# Minibinder design against glycine cleavage system H protein

The target was glycine cleavage system H protein from Spirochaetota, a lipoyl carrier in glycine breakdown.

Target sequence: MGSLHFSRDHAWVRIEGSRAVVGISEFARSELGEVSYVELPPAGRRVARGEVVCSIDSLKSASDIYAPLSGTVAEANSRLAGEAGCALVNDDPQGEGWLFALDLEDPSELGELLDPEGYRRYLEEG

Starting 70-residue binder: PSELLRAFLWIVGLFERLFREQPGRAREIERNLRGMYERFEERFRRQGVSEADVREAREAYEALMRELRQ

A model of the two together, with the target as the first chain:
């Protein structure tokens, strides 16, 4: 597995060339509980870092997902569509439960993300 | 029915099963179901879901809410 980067809003990012694959951290998934629905962004949508991209419902709460980096949505995870597709998010949030991929506009924004150790320290402070 | 309606009805079914399994949590389940319904109402509006699908969603929501409030 490639190393993940994390936003302070609990999104993870895996960089694949100029493309970023994005999902929610295990911490975020745990805080939400059992995920029941993900409203995914359409391909072609342009987002700025910090903009709400999609939302996740669980049986006990909901959360907005903020873009960790600026870019254009290249694709969303089609396996999450449909009945029971959210099992991937529940079972493997930092792997097969990825949400969407961005074609990056500004790779320098990567400097704003936390590496795994930085994210671990961030979680311990809160 | 639209894909969004099918997703909503599936989730209502999850809440129903949770209530059947844990009836002592009815107030918590009611609160969470209400929040979920409000979010889906906005999604229905944004996606232009048919009035028939909106009515079906509302009817399913109201039926489960009645059970939870008994």
């Amino acid at each position: 597995m490639g190393s993940l980067h994390f936003s302070r809003d609990h999104a993870w990012v895996r960089i694949e060339g100029s493309r970023a694959v994005v999902g929610i951290s295990e911490f975020a998934r745990s805080e939400l509980g059992e995920v029941s629905y993900v409203e995914l962004p359409p391909a072609g949508r342009r987002v700025a870092r910090g903009e709400v991209v999609c939302s996740i419902d669980s049986l006990k709460s909901a959360s907005d997902i903020y873009a960790p980096l600026s870019g254009t949505v290249a694709e969303a995870n089609s396996r999450l569509a449909g009945e029971a597709g959210c099992a991937l998010v529940n079972d493997d949030p930092q792997g097969e439960g990825w949400l969407f991929a961005l074609d990056l506009e500004d790779p320098s924004e990567l400097g704003e993300l936390l590496d795994p150790e930085g994210y671990r320290r961030y979680l311990e402070e809160g | 029915p639209s894909e969004l309606l099918r997703a909503f009805l599936w989730i209502v079914g999850l809440f129903e099963r949770l209530f059947r399994e844990q009836p002592g949590r009815a107030r918590e389940i009611e609160r969470n179901l209400r929040g979920m319904y409000e979010r889906f109402e906005e999604r229905f509006r944004r996606q232009g879901v048919s009035e028939a699908d909106v009515r079906e969603a509302r009817e399913a929501y109201e039926a489960l809410m009645r059970e939870l409030r008994q």

The site combined the target's strand residues Ser36, Tyr37, Glu39 and Asp57 with loops around Leu59 and Glu83, and was met by binder helices 1 and 2. All structures and binding effects described here were computed, and none was measured.

1. The M36R/R39K variant was predicted to lose much of the starting design's affinity. On binder helix 2, Arg39 had formed a salt bridge with target Asp57 and rested against Ala62, while binder Met36 only grazed Asp57. The variant could not be placed reliably. Lysine kept the charge but may have lacked arginine's reach, although the new arginine at 36 could also have been responsible.

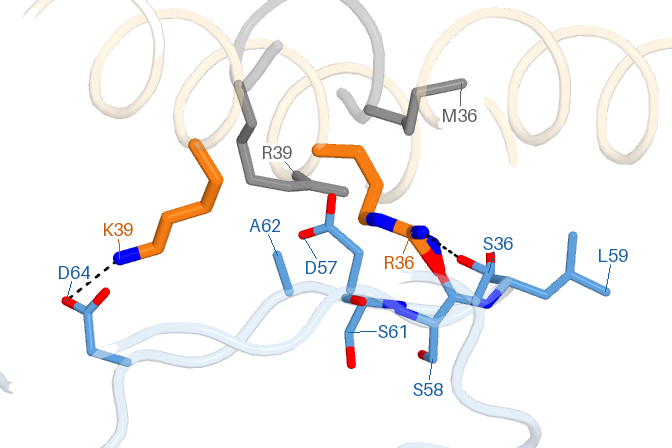
M36R and R39K near target Asp57 and Ala62, with old side chains gray, new ones orange and target residues blue. Throughout, dashed lines are the polar contacts of just the one model drawn; a bond that most other predictions lack is treated as absent in the text.

2. I11H/N32I vs. the running best gave a large predicted advantage to the running best. Binder Ile11, on helix 1, had lain against target Ser36 and Tyr37. Binder Asn32, on helix 2, had hydrogen-bonded to the target's Leu59 backbone and touched Lys60. No dependable pose emerged. Isoleucine's side chain cannot make that bond, and histidine added polarity at a packing position, so either could have hurt.

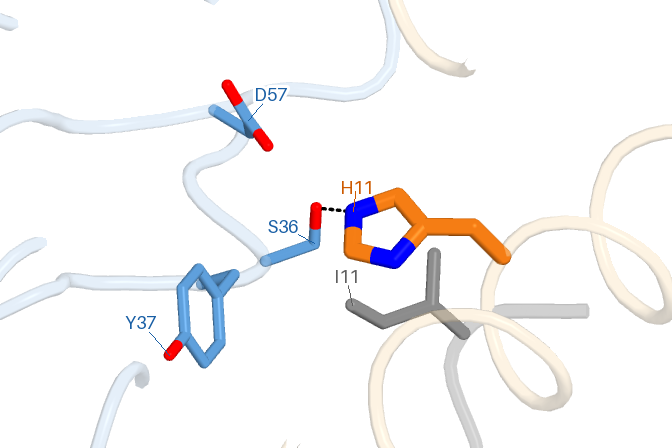
I11H beside target Ser36, Tyr37 and Asp57.

3. Against the target, the A7I/N32F form was modelled to perform far worse than the running best. Binder Ala7, on helix 1, had sat against target Tyr37, where isoleucine may have been too bulky. Phenylalanine removed the amide that bonded to target Leu59. The variant's placement was uncertain, and the two effects could not be separated.

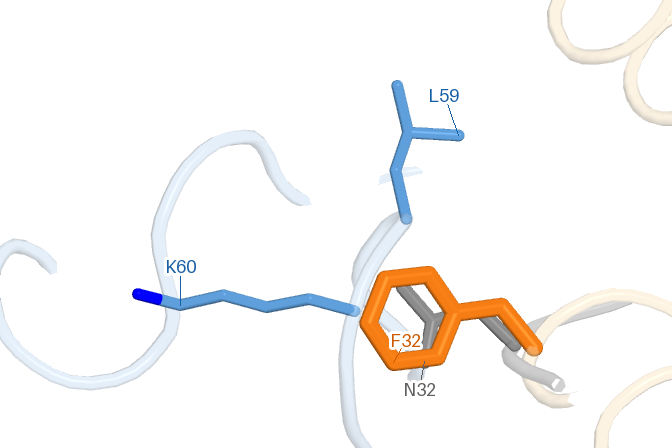
N32F beside target Leu59 and Lys60.

4. W10F/L33F was likely a wash for predicted binding. On binder helix 1, Trp10 had covered target Glu83 and Ala84, whereas the smaller phenylalanine only brushed Glu83. Binder position 33 made no lasting contact in either form. The large indole therefore seemed dispensable, but neither substitution was kept.

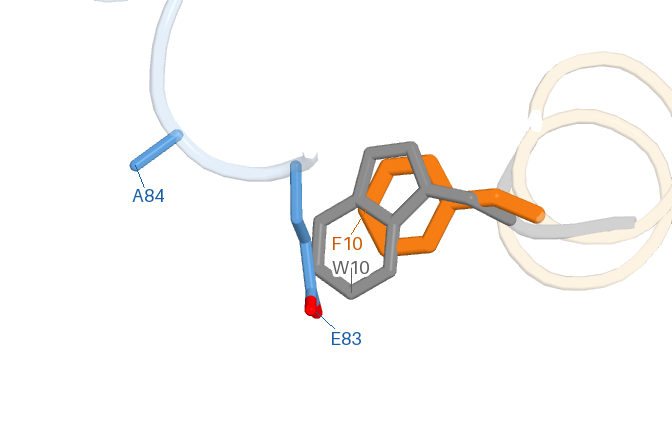
W10F beside target Glu83 and Ala84.

5. The computed verdict on L4R/R43N was greatly reduced binding. Binder Leu4 (helix 1) and Arg43 (helix 2) had both leaned on target Tyr37. That arginine had also formed salt bridges with target Glu39 and Asp57 and a hydrogen bond with Ser55. No convincing complex resulted. Short, neutral asparagine probably could not sustain this network, though L4R may have contributed.

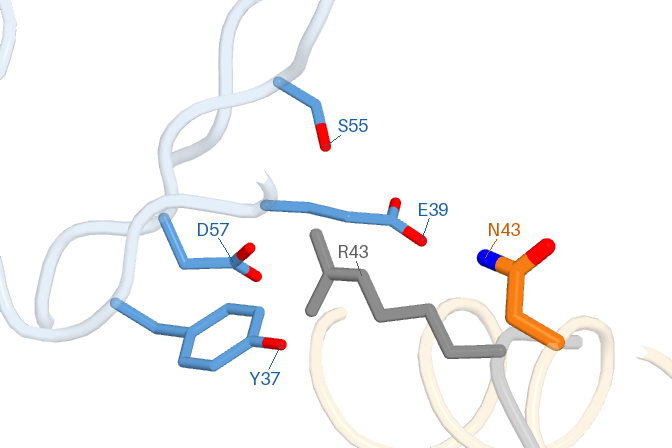
R43N laid onto the earlier pose, with target Tyr37, Glu39, Ser55 and Asp57.

6. The R46Y variant was expected to lose affinity for the target. Binder Arg46, on helix 2, had paired with target Glu39, and the tyrosine variant had no well-defined pose. This lone substitution suggested that the positive charge mattered there.

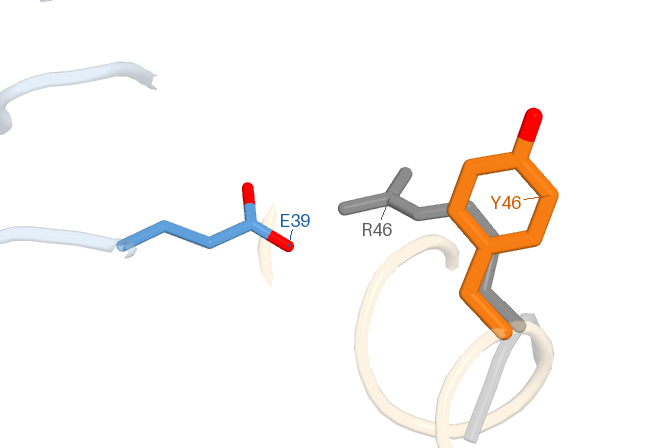
R46Y beside target Glu39.

7. R39L vs. the running best came out heavily in favor of the running best for predicted binding. Leucine could not replace binder Arg39's salt bridge to target Asp57, and the binder's position became uncertain. A purely hydrophobic side chain apparently suited this acidic spot poorly.

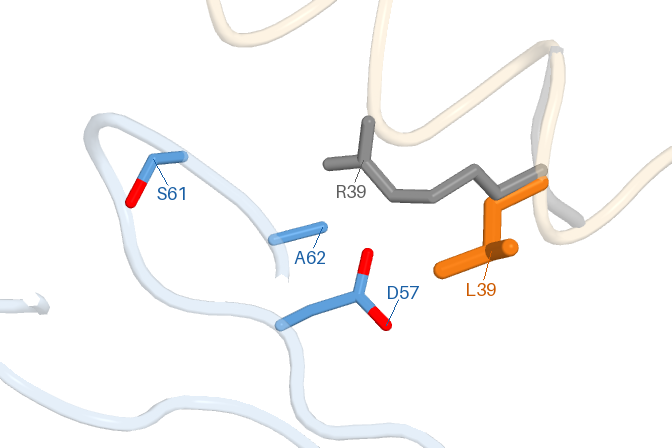
R39L laid onto the earlier pose, with target Asp57, Ser61 and Ala62.

8. Against the target, the I11V/E42P form was predicted to perform worse than the running best. Binder Val11 still met target Ser36 but no longer reached Tyr37, while binder Trp10 picked up target Cys86. Binder position 42 stayed out of steady contact, but proline may have distorted helix 2 among its interface arginines. Neither substitution's share of the loss was isolated.

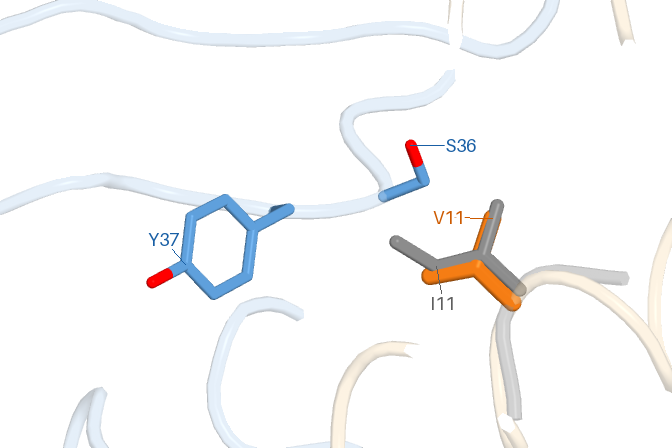
I11V beside target Ser36 and Tyr37.

9. W10Y/R43Y was likely a major setback for modelled binding. No reliable pose showed whether binder Tyr10 retained tryptophan's contacts with target Glu83 and Ala84. Since a smaller ring had been tolerated there in design 4, suspicion fell on the loss of binder Arg43's charge between target Glu39 and Asp57.

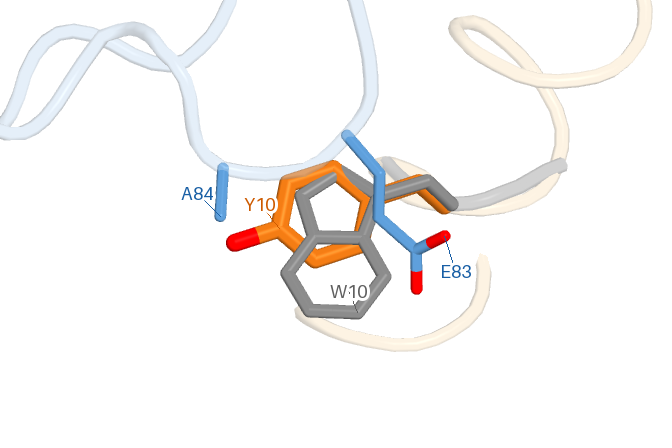
W10Y laid onto the earlier pose, with target Glu83 and Ala84.

10. The predicted verdict on Q47R was improved binding. On binder helix 2, Gln47 had only skimmed target Glu39, whereas arginine formed a salt bridge with it, joining binder Arg43 and Arg46. The longer, charged side chain apparently outweighed the loss of binder Trp10's contact with target Ala84. This design became the running best.

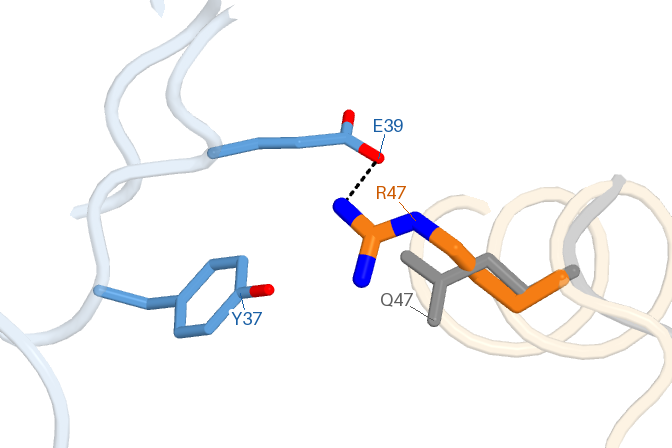
Q47R beside target Tyr37 and Glu39.

11. The W10Y/F15Y variant was predicted to gain affinity. Binder Trp10 had by then touched target Ser36 and Glu83, while tyrosine lay against Glu83 and Ala84. Further along helix 1, binder Tyr15 preserved phenylalanine's packing against target Leu59 and added a hydrogen bond to its backbone. The new hydroxyl was a plausible source of the gain, but the substitutions came together, and both were carried forward.

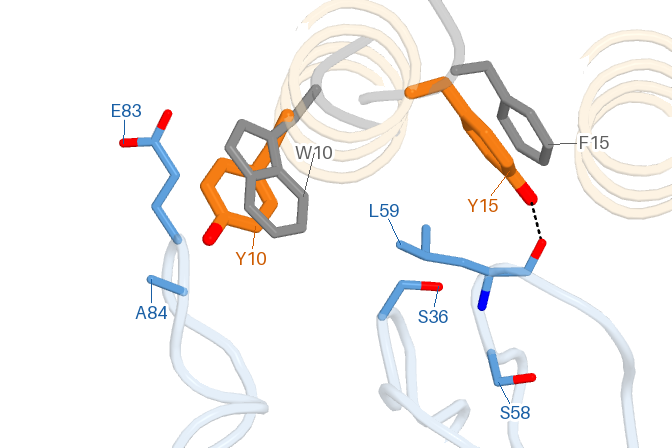
W10Y and F15Y with target Ser36, Leu59, Glu83 and Ala84.

12. Y10I/R46N vs. the running best left the running best far ahead in computed binding. Binder Ile10 held target Glu83 but lost Ala84, and binder Asn46 gave up the salt bridge to target Glu39. New packing between binder Met36 and target Asp57 did not compensate. The lost charge fitted design 6, and losing the ring may have added to the cost.

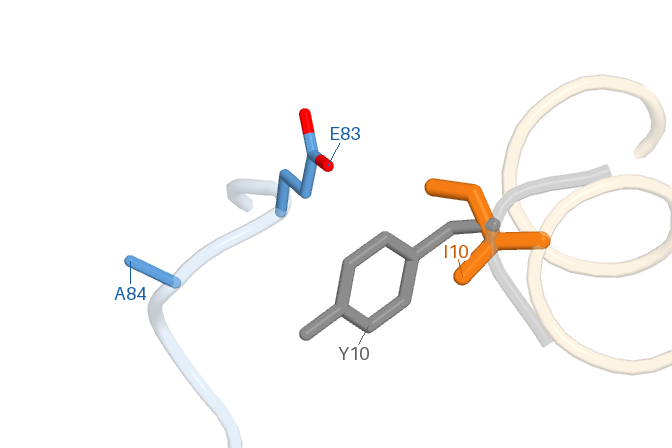
Y10I beside target Glu83 and Ala84.

13. Against the target, the I11A form was modelled about on a par with the running best. Binder Ile11 by then packed only against target Ser36, which alanine scarcely reached. However, binder Leu14 moved into contact with that serine, and binder Arg17 paired with target Glu34, while binder Arg43 lost its bond to target Ser55. Gains and losses seemed to cancel, and Ile11 stayed.

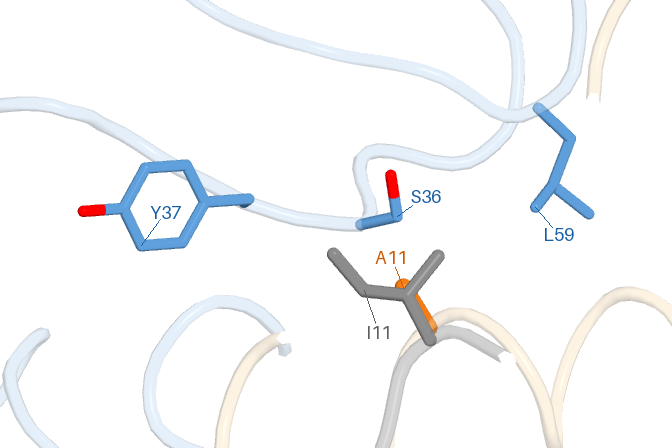
I11A beside target Ser36, Tyr37 and Leu59.

14. N32Q/F40E was likely a setback for predicted affinity. The binder adopted a different pose, with its Gln32 bonding to the target's Glu105 backbone and touching Asp106, in place of Leu59 and Lys60. Binder Phe40, on helix 2, had packed against target Tyr37, whereas glutamate found no stable partner. Both the longer amide and a negative charge near an acidic surface may have disfavored the original arrangement.

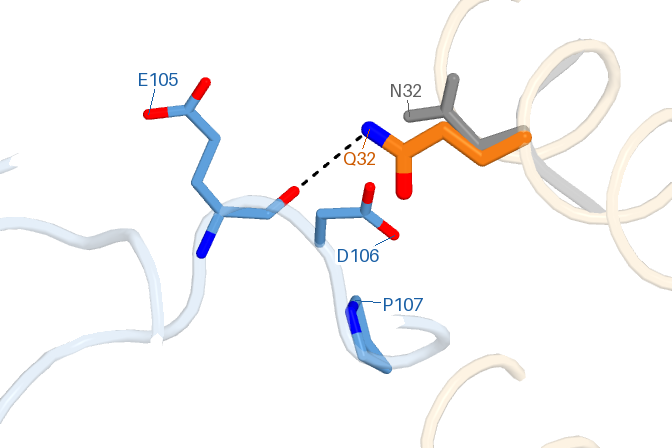
N32Q with the old binder laid onto the new pose, near target Glu105, Asp106 and Pro107.

15. The modelled verdict on E3F/R43H was sharply reduced binding. Binder Glu3, early in helix 1, had made only glancing contact with target Ala81, so the loss of binder Arg43 was the likelier cause. Histidine, shorter and mostly neutral, was a poor candidate to bridge target Glu39 and Asp57, though no trustworthy pose was available to check.

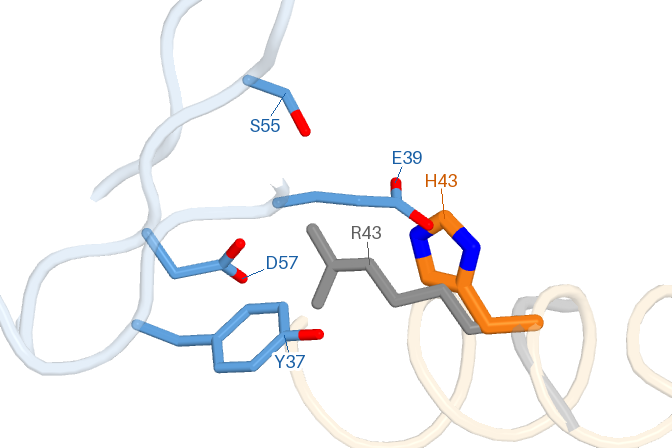
R43H laid onto the earlier pose, with target Tyr37, Glu39, Ser55 and Asp57.

16. The I11V/E67R variant was expected to gain affinity. Binder Val11 kept isoleucine's contact with target Ser36. As with alanine, binder Leu14 reached target Ser36 and binder Arg17 paired with target Glu34, but now binder Arg43 retained its bond to target Ser55. A slightly smaller side chain may have let helix 1 settle closer, which would point to the proline, or the earlier background, in design 8. Binder position 67, on helix 3, had no steady contact before or after, though its charge reversal may have suited the acidic target. Both substitutions were kept.

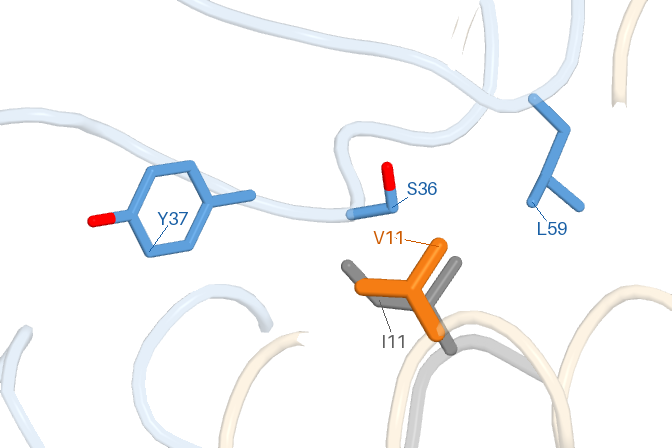
I11V beside target Ser36, Tyr37 and Leu59.

17. R6Y/F40D vs. the running best gave the running best a wide predicted advantage. Binder Arg6, on helix 1, had hardly met target Glu83, whereas binder Phe40 had rested on target Tyr37. The variant had no clear placement. As in design 14, exchanging that ring for an acid probably cost packing and added repulsion, although it was never tested alone.

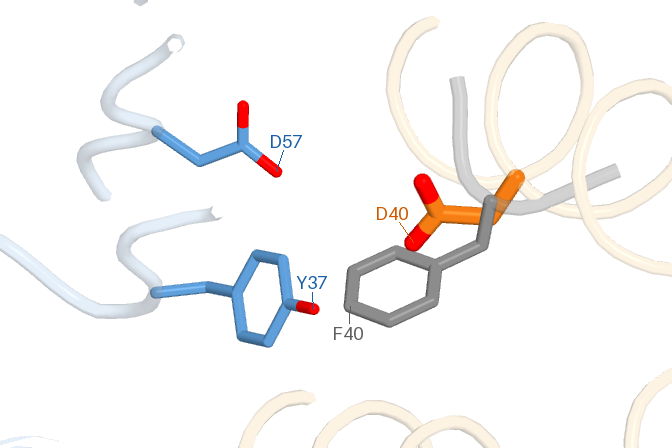
F40D laid onto the earlier pose, with target Tyr37 and Asp57.

Design 16 was the overall best. It carried W10Y, I11V, F15Y, Q47R and E67R, had a confidently modelled interface, and was predicted to bind far better than the start.

Final sequence: PSELLRAFLYVVGLYERLFREQPGRAREIERNLRGMYERFEERFRRRGVSEADVREAREAYEALMRRLRQ

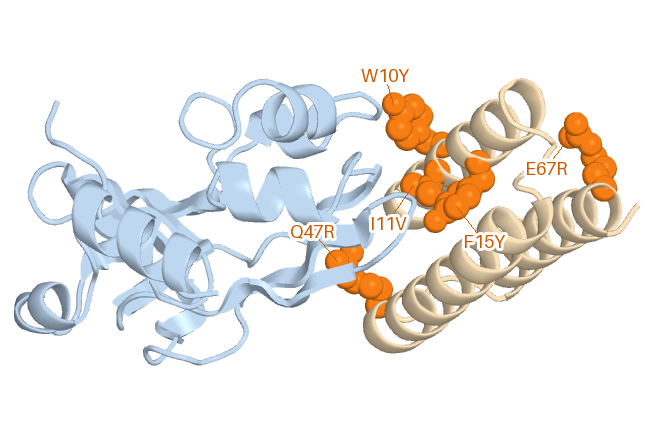
The final complex, with the target pale blue, the binder pale orange and side chains that differ from the start as orange spheres.

The predictions favored arginines along binder helix 2: Arg39 facing target Asp57, Arg46 and Arg47 facing target Glu39, and Arg43 spanning both. They also favored binder Asn32 and Tyr15 as hydrogen-bond partners for the target's Leu59 backbone, and the binder's aromatic Phe40 and small Ala7 against target Tyr37. On binder helix 1, the preferred combination was a ring at 10 for target Glu83 and Ala84, aliphatic Val11 and Leu14 for target Ser36, and Arg17 for target Glu34. Designs fared worse in the predictions when they replaced a helix 2 interface arginine or Asn32, put an acid at binder position 40, or introduced proline into helix 2.